A tryptophan, the only one in its chain, sits on a β-strand at the site this antibody Fv addresses on an MBL fold metallo-hydrolase. The target sequence may represent just one domain of that protein.

Target: MKFKILNIDVQHYKPRNRTIGVIWLANDENIFIDSGLNQMTLRNTFDDIRELTPKEKKAIQEIIKDNLQIIEF

Starting Fv: VH: EVQLLESGGGLVQPGGSLRLSCAASGFTFSDYNMAWVRQAPGKGLEWVSLLSRDESKTYYADSVKGRFTISRDNSKNTLFLQMNRLRVEDTAVYFCVRVIRGGSTTYDLWGRGTLVTVSS VL: DIQMTQSPSTLSASVGDRVTMTCRASQTFVFFLAWYQQKPGKAPKLLIYQTNKLQSGIPSRFSGSGSGTEFTLTISSLQPDDVATYYCQQSYSGVTFGLGTKVEIK

Computed backbone of the complex, before any changes:
């Protein structure tokens, strides 16, 4: 995996079992995550968008486990 | 002081051309994507163009595509907007803006603007 | 393109009031929303980025919230210095600004 992570803004809503967030990367890139849309995409400020590979998704899922904010109401 | 200063605005007839310049100071210009945003008199904000810090990527609003060209000279800390085939609806204050680092297109530094008036 | 509809167009309130204004998107998104303040004759100034993050140097009476299609900017206690027009901006897909909400002291 070749992502240089600057910050992680990822939340999990237990009532709907939904993870939404952005992982902010170097080089003005981000990874957008929405489990409700089955989406994990690499993006930049020029609307270049690609889906993460299965290997990349697995690595990112492990990283967000350690940084997840859990929201309950 | 961290600032952006636009110049090159003025009065021009429809079909004419202008070149806007934006001088950057107080920060590492070559580290930032840059953009132009305009505001017609008494109106809201409209994004115009975006240029990557390494000059490899450009992006234009449909209303200006093919007529405007964004460019930069990182050695001179300067952003440019070449405006050709100007129309009355291009009349606006043009702001040079710095794009925040971190992958969103949010503008954390604005110049004071330069007025472009397109009128016969 | 994502259209941003701001409401109200003009908002009159008294000093000390809690003020809320809304930006509604034509498509669902999260995070990629910013708020700007513009005083007459001046350039816009960034207030809030990423929906709810306060820009450095901005008073804590400003806050942002929202997700999906509805985003809000709140001023907890309106001050005379807050007389301005406020614009939302999406950057989820391209860049689109709202038309603004003008805030006045009555």
């Amino acid at each position: 995996m070749k992502f240089k992570i600057l910050n992680i803004d990822v939340q999990h809503y237990k009532p709907r079992n939904r993870t939404i967030g952005v992982i902010w990367l170097a080089n003005d890139e981000n990874i957008f995550i929405d489990s409700g849309l089955n989406q994990m995409t690499l993006r930049n400020t020029f609307d270049d968008i690609r889906e993460l590979t299965p290997k990349e998704k697995k690595a990112i899922q492990e990283i967000i486990k350690d940084n997840l904010q859990i929201i309950e109401f | 002081e961290v600032q952006l200063l636009e110049s090159g605005g003025g009065l021009v007839q429809p079909g004419g051309s202008l070149r806007l310049s934006c001088a950057a100071s107080g920060f590492t210009f070559s580290d930032y994507n840059m953009a132009w945003v305009r505001q017609a008199p008494g109106k809201g904000l409209e994004w115009v163009s975006l240029l990557s810090r390494d000059e490899s990527k450009t992006y234009y609003a449909d209303s200006v595509k093919g007529r405007f060209t964004i460019s930069r000279d990182n050695s001179k800390n300067t952003l440019f907007l070449q405006m050709n085939r100007l129309r009355v609806e291009d009349t606006a204050v043009y702001f040079c803006v710095r794009v925040i680092r971190g992958g969103s297109t949010t503008y954390d530094l604005w110049g004071r603007g330069t007025l472009v008036t397109v009128s016969s | 393109d994502i259209q941003m509809t701001q409401s109200p167009s003009t908002l009159s309130a008294s000093v000390g009031d809690r003020v809320t204004m809304t930006c509604r998107a034509s498509q669902t998104f999260v995070f990629f929303l910013a708020w700007y303040q513009q005083k007459p004759g001046k350039a816009p100034k960034l207030l809030i980025y990423q929906t709810n993050k306060l820009q450095s140097g901005i008073p804590s009476r400003f806050s942002g919230s929202g997700s999906g299609t509805e985003f809000t900017l709140t001023i907890s206690s309106l001050q005379p210095d807050d007389v301005a027009t406020y614009y939302c901006q999406q950057s989820y897909s391209g860049v689109t600004f709202g038309l603004g909400t003008k805030v006045e002291i009555k």

All structures and binding effects here are computational predictions, and none has been measured. H: and L: mark the antibody's heavy and light chains, each numbered sequentially; unprefixed residues, such as that tryptophan, W24, belong to the target. Each variant is compared with the baseline, the best design so far.

## Variant 1: H:R101H

Problem: Is H:R101H worth synthesizing for tighter binding?

Solution: Probably not; predicted binding looks unchanged. Arginine and histidine alike only graze D28 from CDR-H3, so the arginine's charge seems to contribute little. Elsewhere, L:F31 gains contact with D9, while a few contacts lapse, including the H:R53 hydrogen bond to N27.

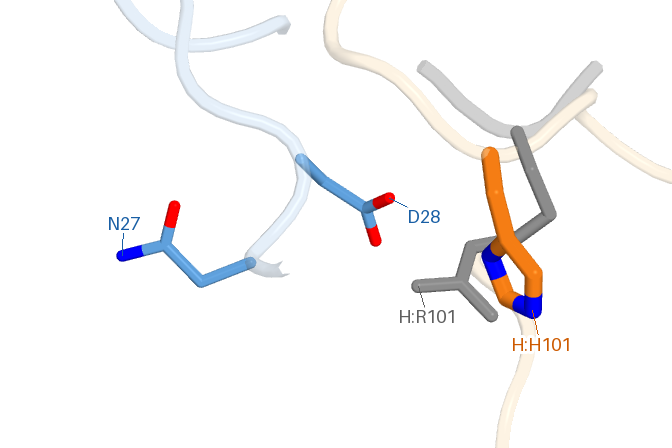
H:R101H near N27 and D28, with the old side chain gray, the new one orange and target residues blue. Each close-up shows one of several predicted models, with close polar atoms joined by dashes; the discussion ignores those that don't recur across predictions.

## Variant 2: L:Y92D

Problem: What is the expected affinity change for L:Y92D?

Solution: A large predicted decrease. In CDR-L3, L:Y92 lies against R43 and hydrogen-bonds to it through the backbone. Aspartate might seem a natural partner for arginine, but the variant cannot be placed reliably. Losing the ring's broad surface may be part of the cost.

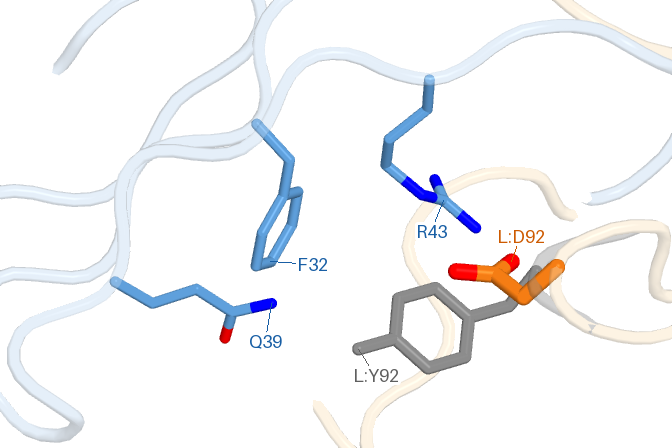
L:Y92D laid onto the earlier design's pose, with target F32, Q39 and R43.

## Variant 3: L:F32I

Problem: Is L:F32I likely to strengthen binding?

Solution: No, it is predicted to weaken it. L:F32 in CDR-L1 nestles among the target's V22, W24, N30, F32 and R43. With isoleucine, the binding geometry becomes uncertain. A branched aliphatic side chain presumably cannot fill the space as a flat ring does.

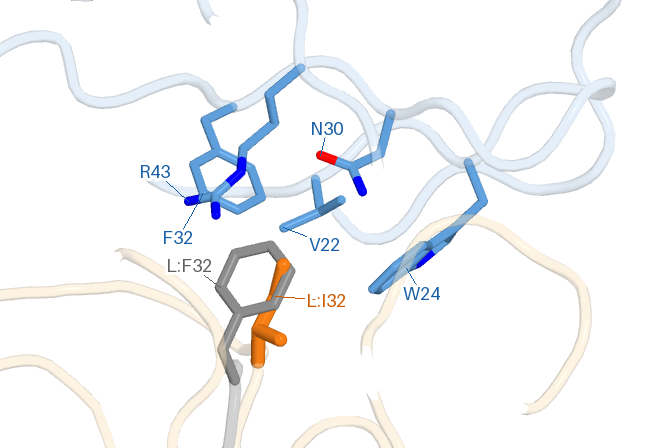
L:F32I with target V22, W24, N30, F32 and R43.

## Variant 4: H:N33R

Problem: How is H:N33R expected to compare with the baseline?

Solution: Binding is likely improved. The CDR-H1 asparagine hydrogen-bonds to T45; arginine instead rests against D28 and forms a salt bridge, the probable source of the gain. Its neighbours adjust: H:R53 trades its hydrogen bond to N27 for the A26 backbone, and framework H:W47 meets F46 as H:S52 and H:K57 leave it. H:N33R joins the baseline.

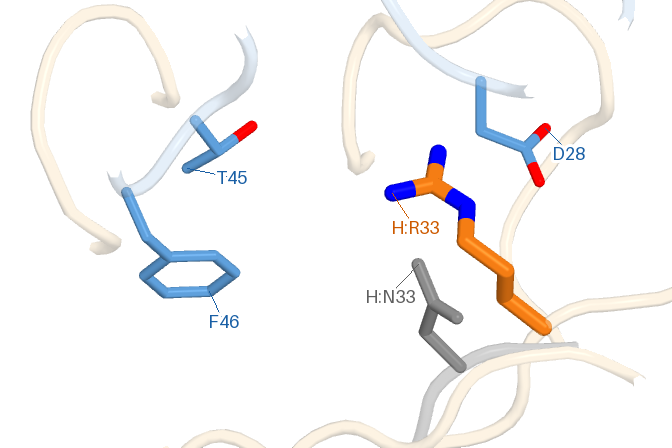
H:N33R with D28, T45 and F46.

## Variant 5: H:S104G

Problem: Would H:S104G bind less well than the baseline?

Solution: Yes, less well, the prediction says. This CDR-H3 serine sits against W24, which glycine hardly reaches. Removing the side chain may also loosen a loop that already has glycines at H:G102 and H:G103.

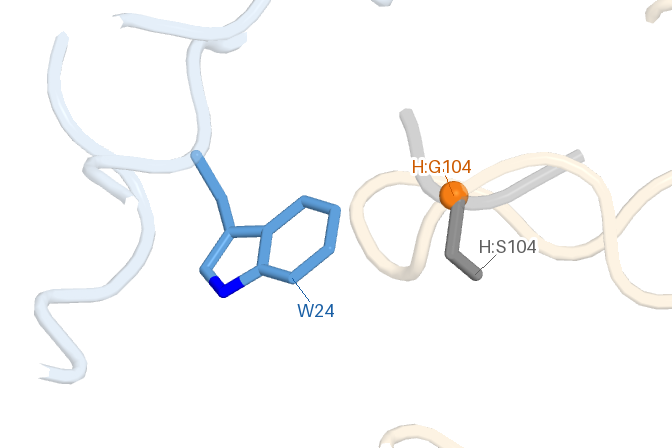
H:S104G beside W24.

## Variant 6: H:L50F

Problem: Does H:L50F merit synthesis if the goal is tighter binding?

Solution: Probably not; computed binding stays about level. Leucine and phenylalanine at this CDR-H2 position both contact F46, suggesting that either hydrophobic side chain serves. A new backbone hydrogen bond from H:G102 to D28 brings no evident benefit.

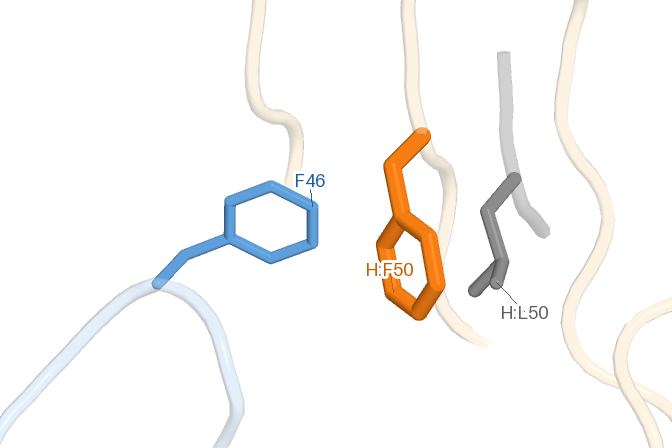
H:L50F beside F46.

## Variant 7: H:R33D

Problem: What affinity change is expected from H:R33D?

Solution: A predicted decrease. Aspartate hydrogen-bonds to T45 and touches F46, but it replaces the D28 salt bridge with a nearby like charge. Several neighbouring contacts revert to their starting arrangement. With arginine ahead of both asparagine and aspartate, this position appears to favor a long, positive side chain.

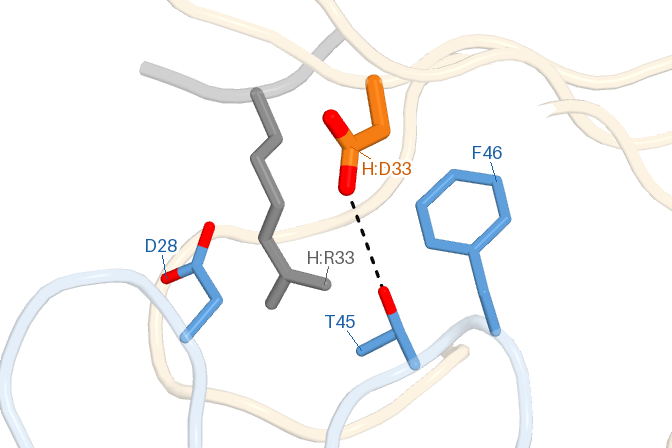
H:R33D with D28, T45 and F46.

## Variant 8: L:F31W

Problem: Is L:F31W likely to tighten binding?

Solution: No, it is predicted to be neutral. L:F31 in CDR-L1 already covers D9, Q11, I20, G21 and V22. Tryptophan keeps these and extends to W24, while L:Y92 loses its packing against R43. The strand surface apparently accepts a bigger ring without rewarding it.

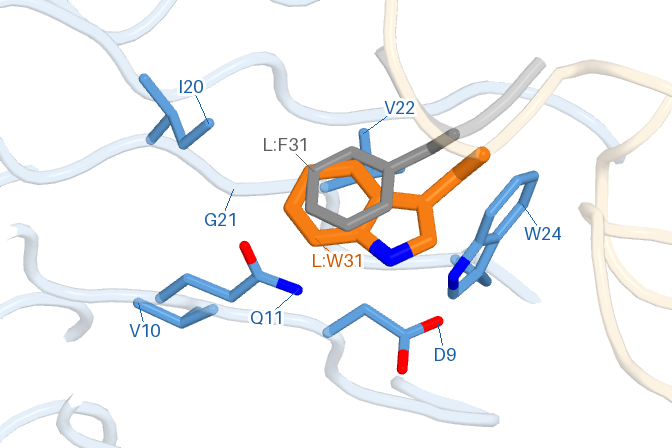
L:F31W with D9, V10, Q11, I20, G21, V22 and W24.

## Variant 9: L:Y92S

Problem: What binding outcome is expected for L:Y92S relative to the baseline?

Solution: Likely impaired. Serine preserves the backbone hydrogen bond to R43 but gives up the tyrosine's packing against R43 and target F32. As with aspartate, a small polar side chain seems a poor substitute for the ring.

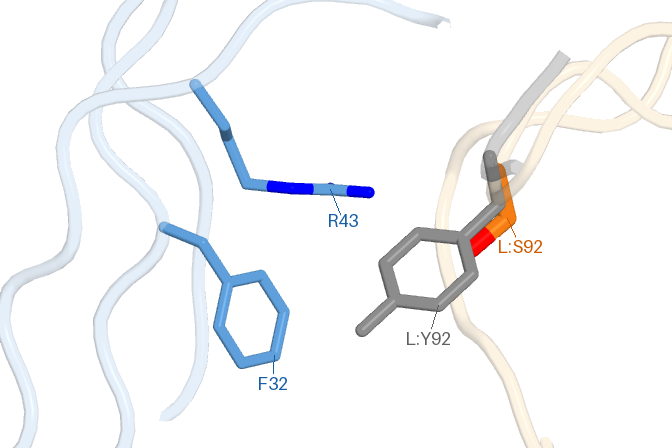
L:Y92S with target F32 and R43.

## Variant 10: L:F32Y

Problem: Would L:F32Y bind more weakly than the baseline?

Solution: No, it is predicted to bind better. Tyrosine retains the phenylalanine's contacts with V22, W24 and N30 and adds hydrogen bonds to N30 and R43. Unlike isoleucine, it keeps the ring, and its hydroxyl plausibly satisfies the polar edge of this patch. L:F32Y is carried forward.

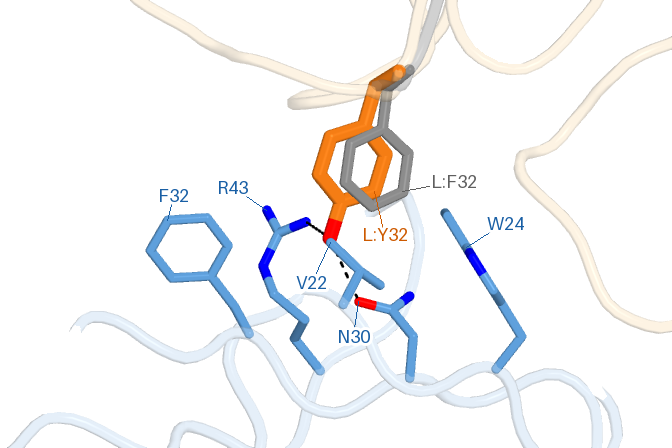
L:F32Y with target V22, W24, N30, F32 and R43.

## Variant 11: L:Y92F

Problem: For tighter binding, is L:Y92F worth making?

Solution: Probably not; modelled binding is much the same. Phenylalanine keeps both the packing and the backbone hydrogen bond at R43, and also touches target F32. Set beside the serine and aspartate results, this suggests that the ring matters here and the hydroxyl is dispensable.

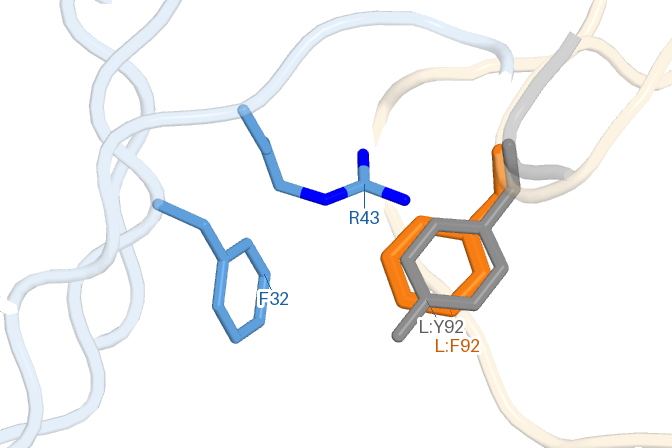
L:Y92F with target F32 and R43.

## Variant 12: L:S91Y

Problem: What is the expected affinity change for L:S91Y?

Solution: A predicted increase. The CDR-L3 serine only brushes T45, whereas tyrosine lies against W24 and makes a backbone hydrogen bond to T45. L:Q50 gains a hydrogen bond to N7 as H:G102 loses one, H:S104 eases off W24, and H:K57 loses a salt bridge to E29. Aromatic packing against the tryptophan probably helps outweigh those losses. L:S91Y enters the baseline.

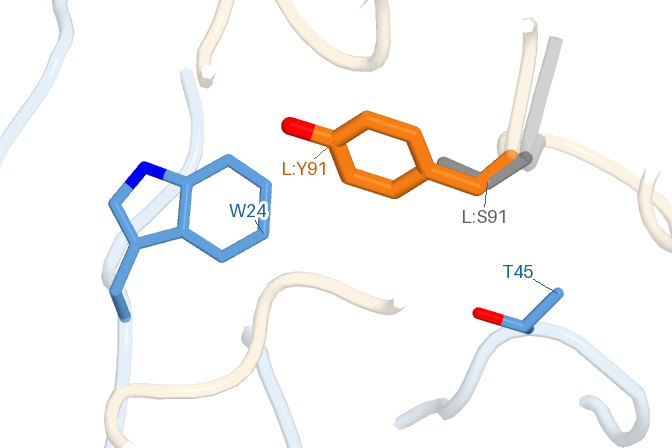
L:S91Y with W24 and T45.

## Variant 13: H:R101K

Problem: Is H:R101K likely to strengthen binding?

Solution: No, the predicted effect is neutral. Arginine skims A26 and D28, and lysine makes no consistent target contact. H:R53 loses its hydrogen bond to the A26 backbone at no apparent cost. Like histidine, lysine points to a peripheral, tolerant position.

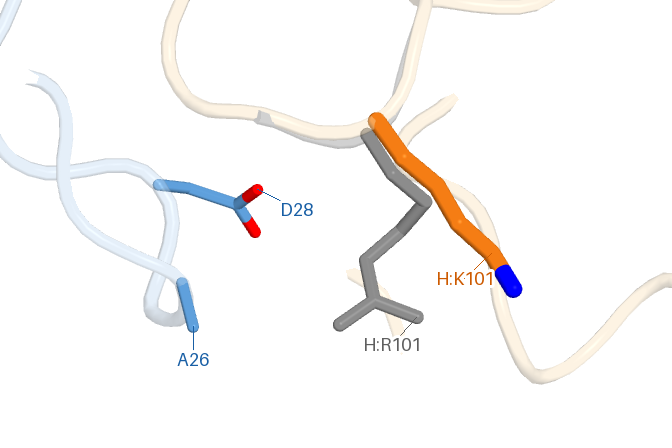
H:R101K near A26 and D28.

## Variant 14: L:Y92F

Problem: With L:Y91 now next door, how is L:Y92F expected to compare with the baseline?

Solution: Binding is likely comparable. Phenylalanine again holds the R43 contacts and reaches target F32, so the new neighbour does not appear to create a need for the hydroxyl.

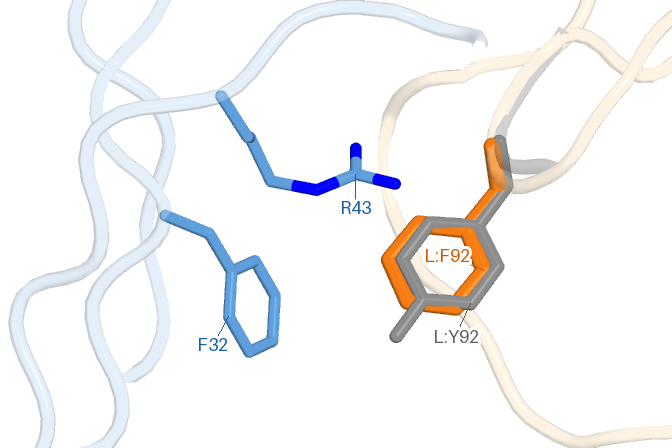
L:Y92F alongside target F32 and R43.

## Variant 15: H:S104G

Problem: Would H:S104G bind less well than the current baseline?

Solution: Yes, it is predicted to bind far less well. Serine and glycine now both make only glancing contact with W24, so direct contacts do not explain the drop. Elsewhere, H:L50 leaves F46 and L:F31 leaves V10 and Q11, while L:V30 and L:K53 gain packing. A more flexible CDR-H3 could account for both glycine results, though that is conjecture.

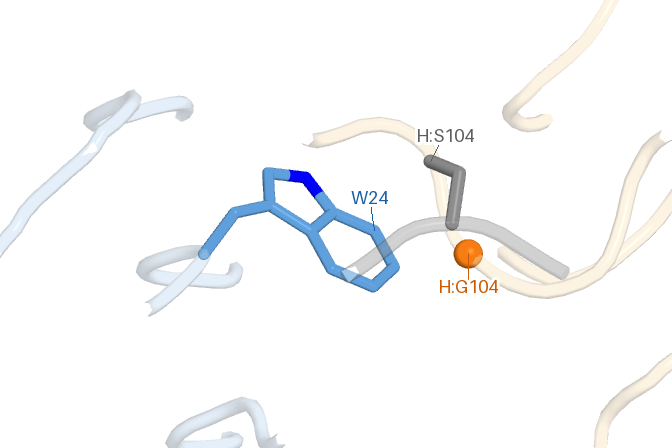
H:S104G next to W24.

## Variant 16: H:T105F

Problem: Is H:T105F worth synthesizing to gain affinity?

Solution: No, it is predicted to bind worse. The CDR-H3 threonine both touches T45 and hydrogen-bonds to it. Phenylalanine contacts T45 and F46 but forfeits that bond. H:R53 also loses its bond to the A26 backbone, while H:G102 gains one to D28. Added hydrophobic surface seemingly cannot replace a well-placed small polar group.

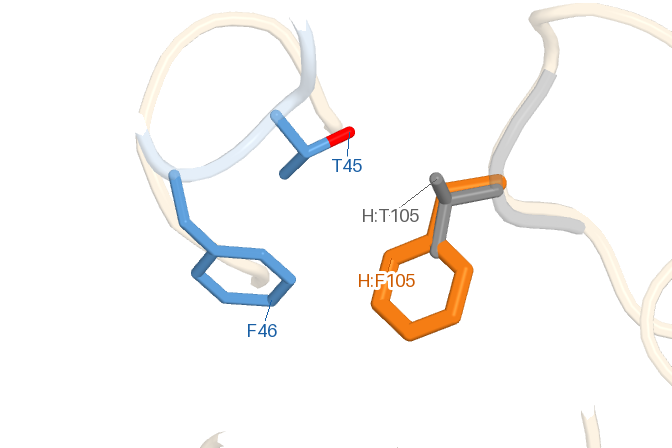
H:T105F with T45 and F46.

## What this target wants

The best design carries H:N33R + L:F32Y + L:S91Y. It is predicted to bind far better than the starting Fv, with moderate confidence in the modelled interface.

Final Fv: VH: EVQLLESGGGLVQPGGSLRLSCAASGFTFSDYRMAWVRQAPGKGLEWVSLLSRDESKTYYADSVKGRFTISRDNSKNTLFLQMNRLRVEDTAVYFCVRVIRGGSTTYDLWGRGTLVTVSS VL: DIQMTQSPSTLSASVGDRVTMTCRASQTFVFYLAWYQQKPGKAPKLLIYQTNKLQSGIPSRFSGSGSGTEFTLTISSLQPDDVATYYCQQYYSGVTFGLGTKVEIK

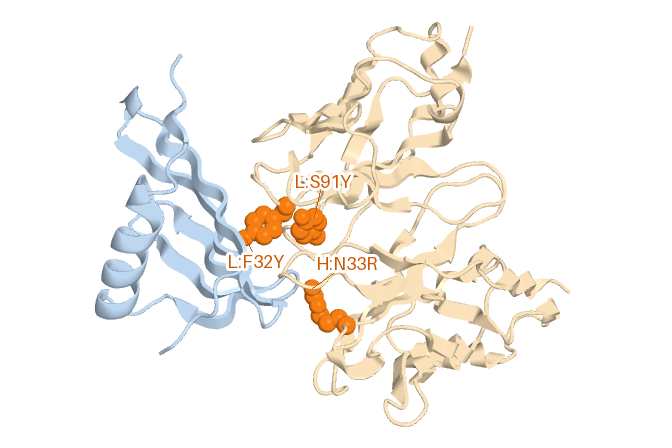
The whole final complex, with the target pale blue, the binder pale orange and side chains that differ from the start as orange spheres.

The predictions favor light-chain aromatics across the target's strands. L:Y91 lies against W24, and L:Y32 covers V22 and W24 while hydrogen-bonding to N30 and R43. Position L:92 needs a ring against R43, either tyrosine or phenylalanine, and L:31 takes phenylalanine or tryptophan. L:Q50 at N7 and L:K53 at D9 add polar contacts, though neither is varied here.

On the heavy chain, the predictions favor positive charge facing D28, supplied by H:R33 alongside H:R53. They also favor threonine at H:105 to hydrogen-bond with T45, and serine over glycine at H:104. Leucine or phenylalanine at H:50 suits F46, which H:W47 and H:Y59 also contact, and H:101 tolerates arginine, histidine or lysine.

They argue against an acid at H:33, isoleucine at L:32, small polar residues at L:92, glycine at H:104 and phenylalanine at H:105. Extra bulk where a hydrophobic contact already exists, as at H:50 and L:31, brings no predicted gain.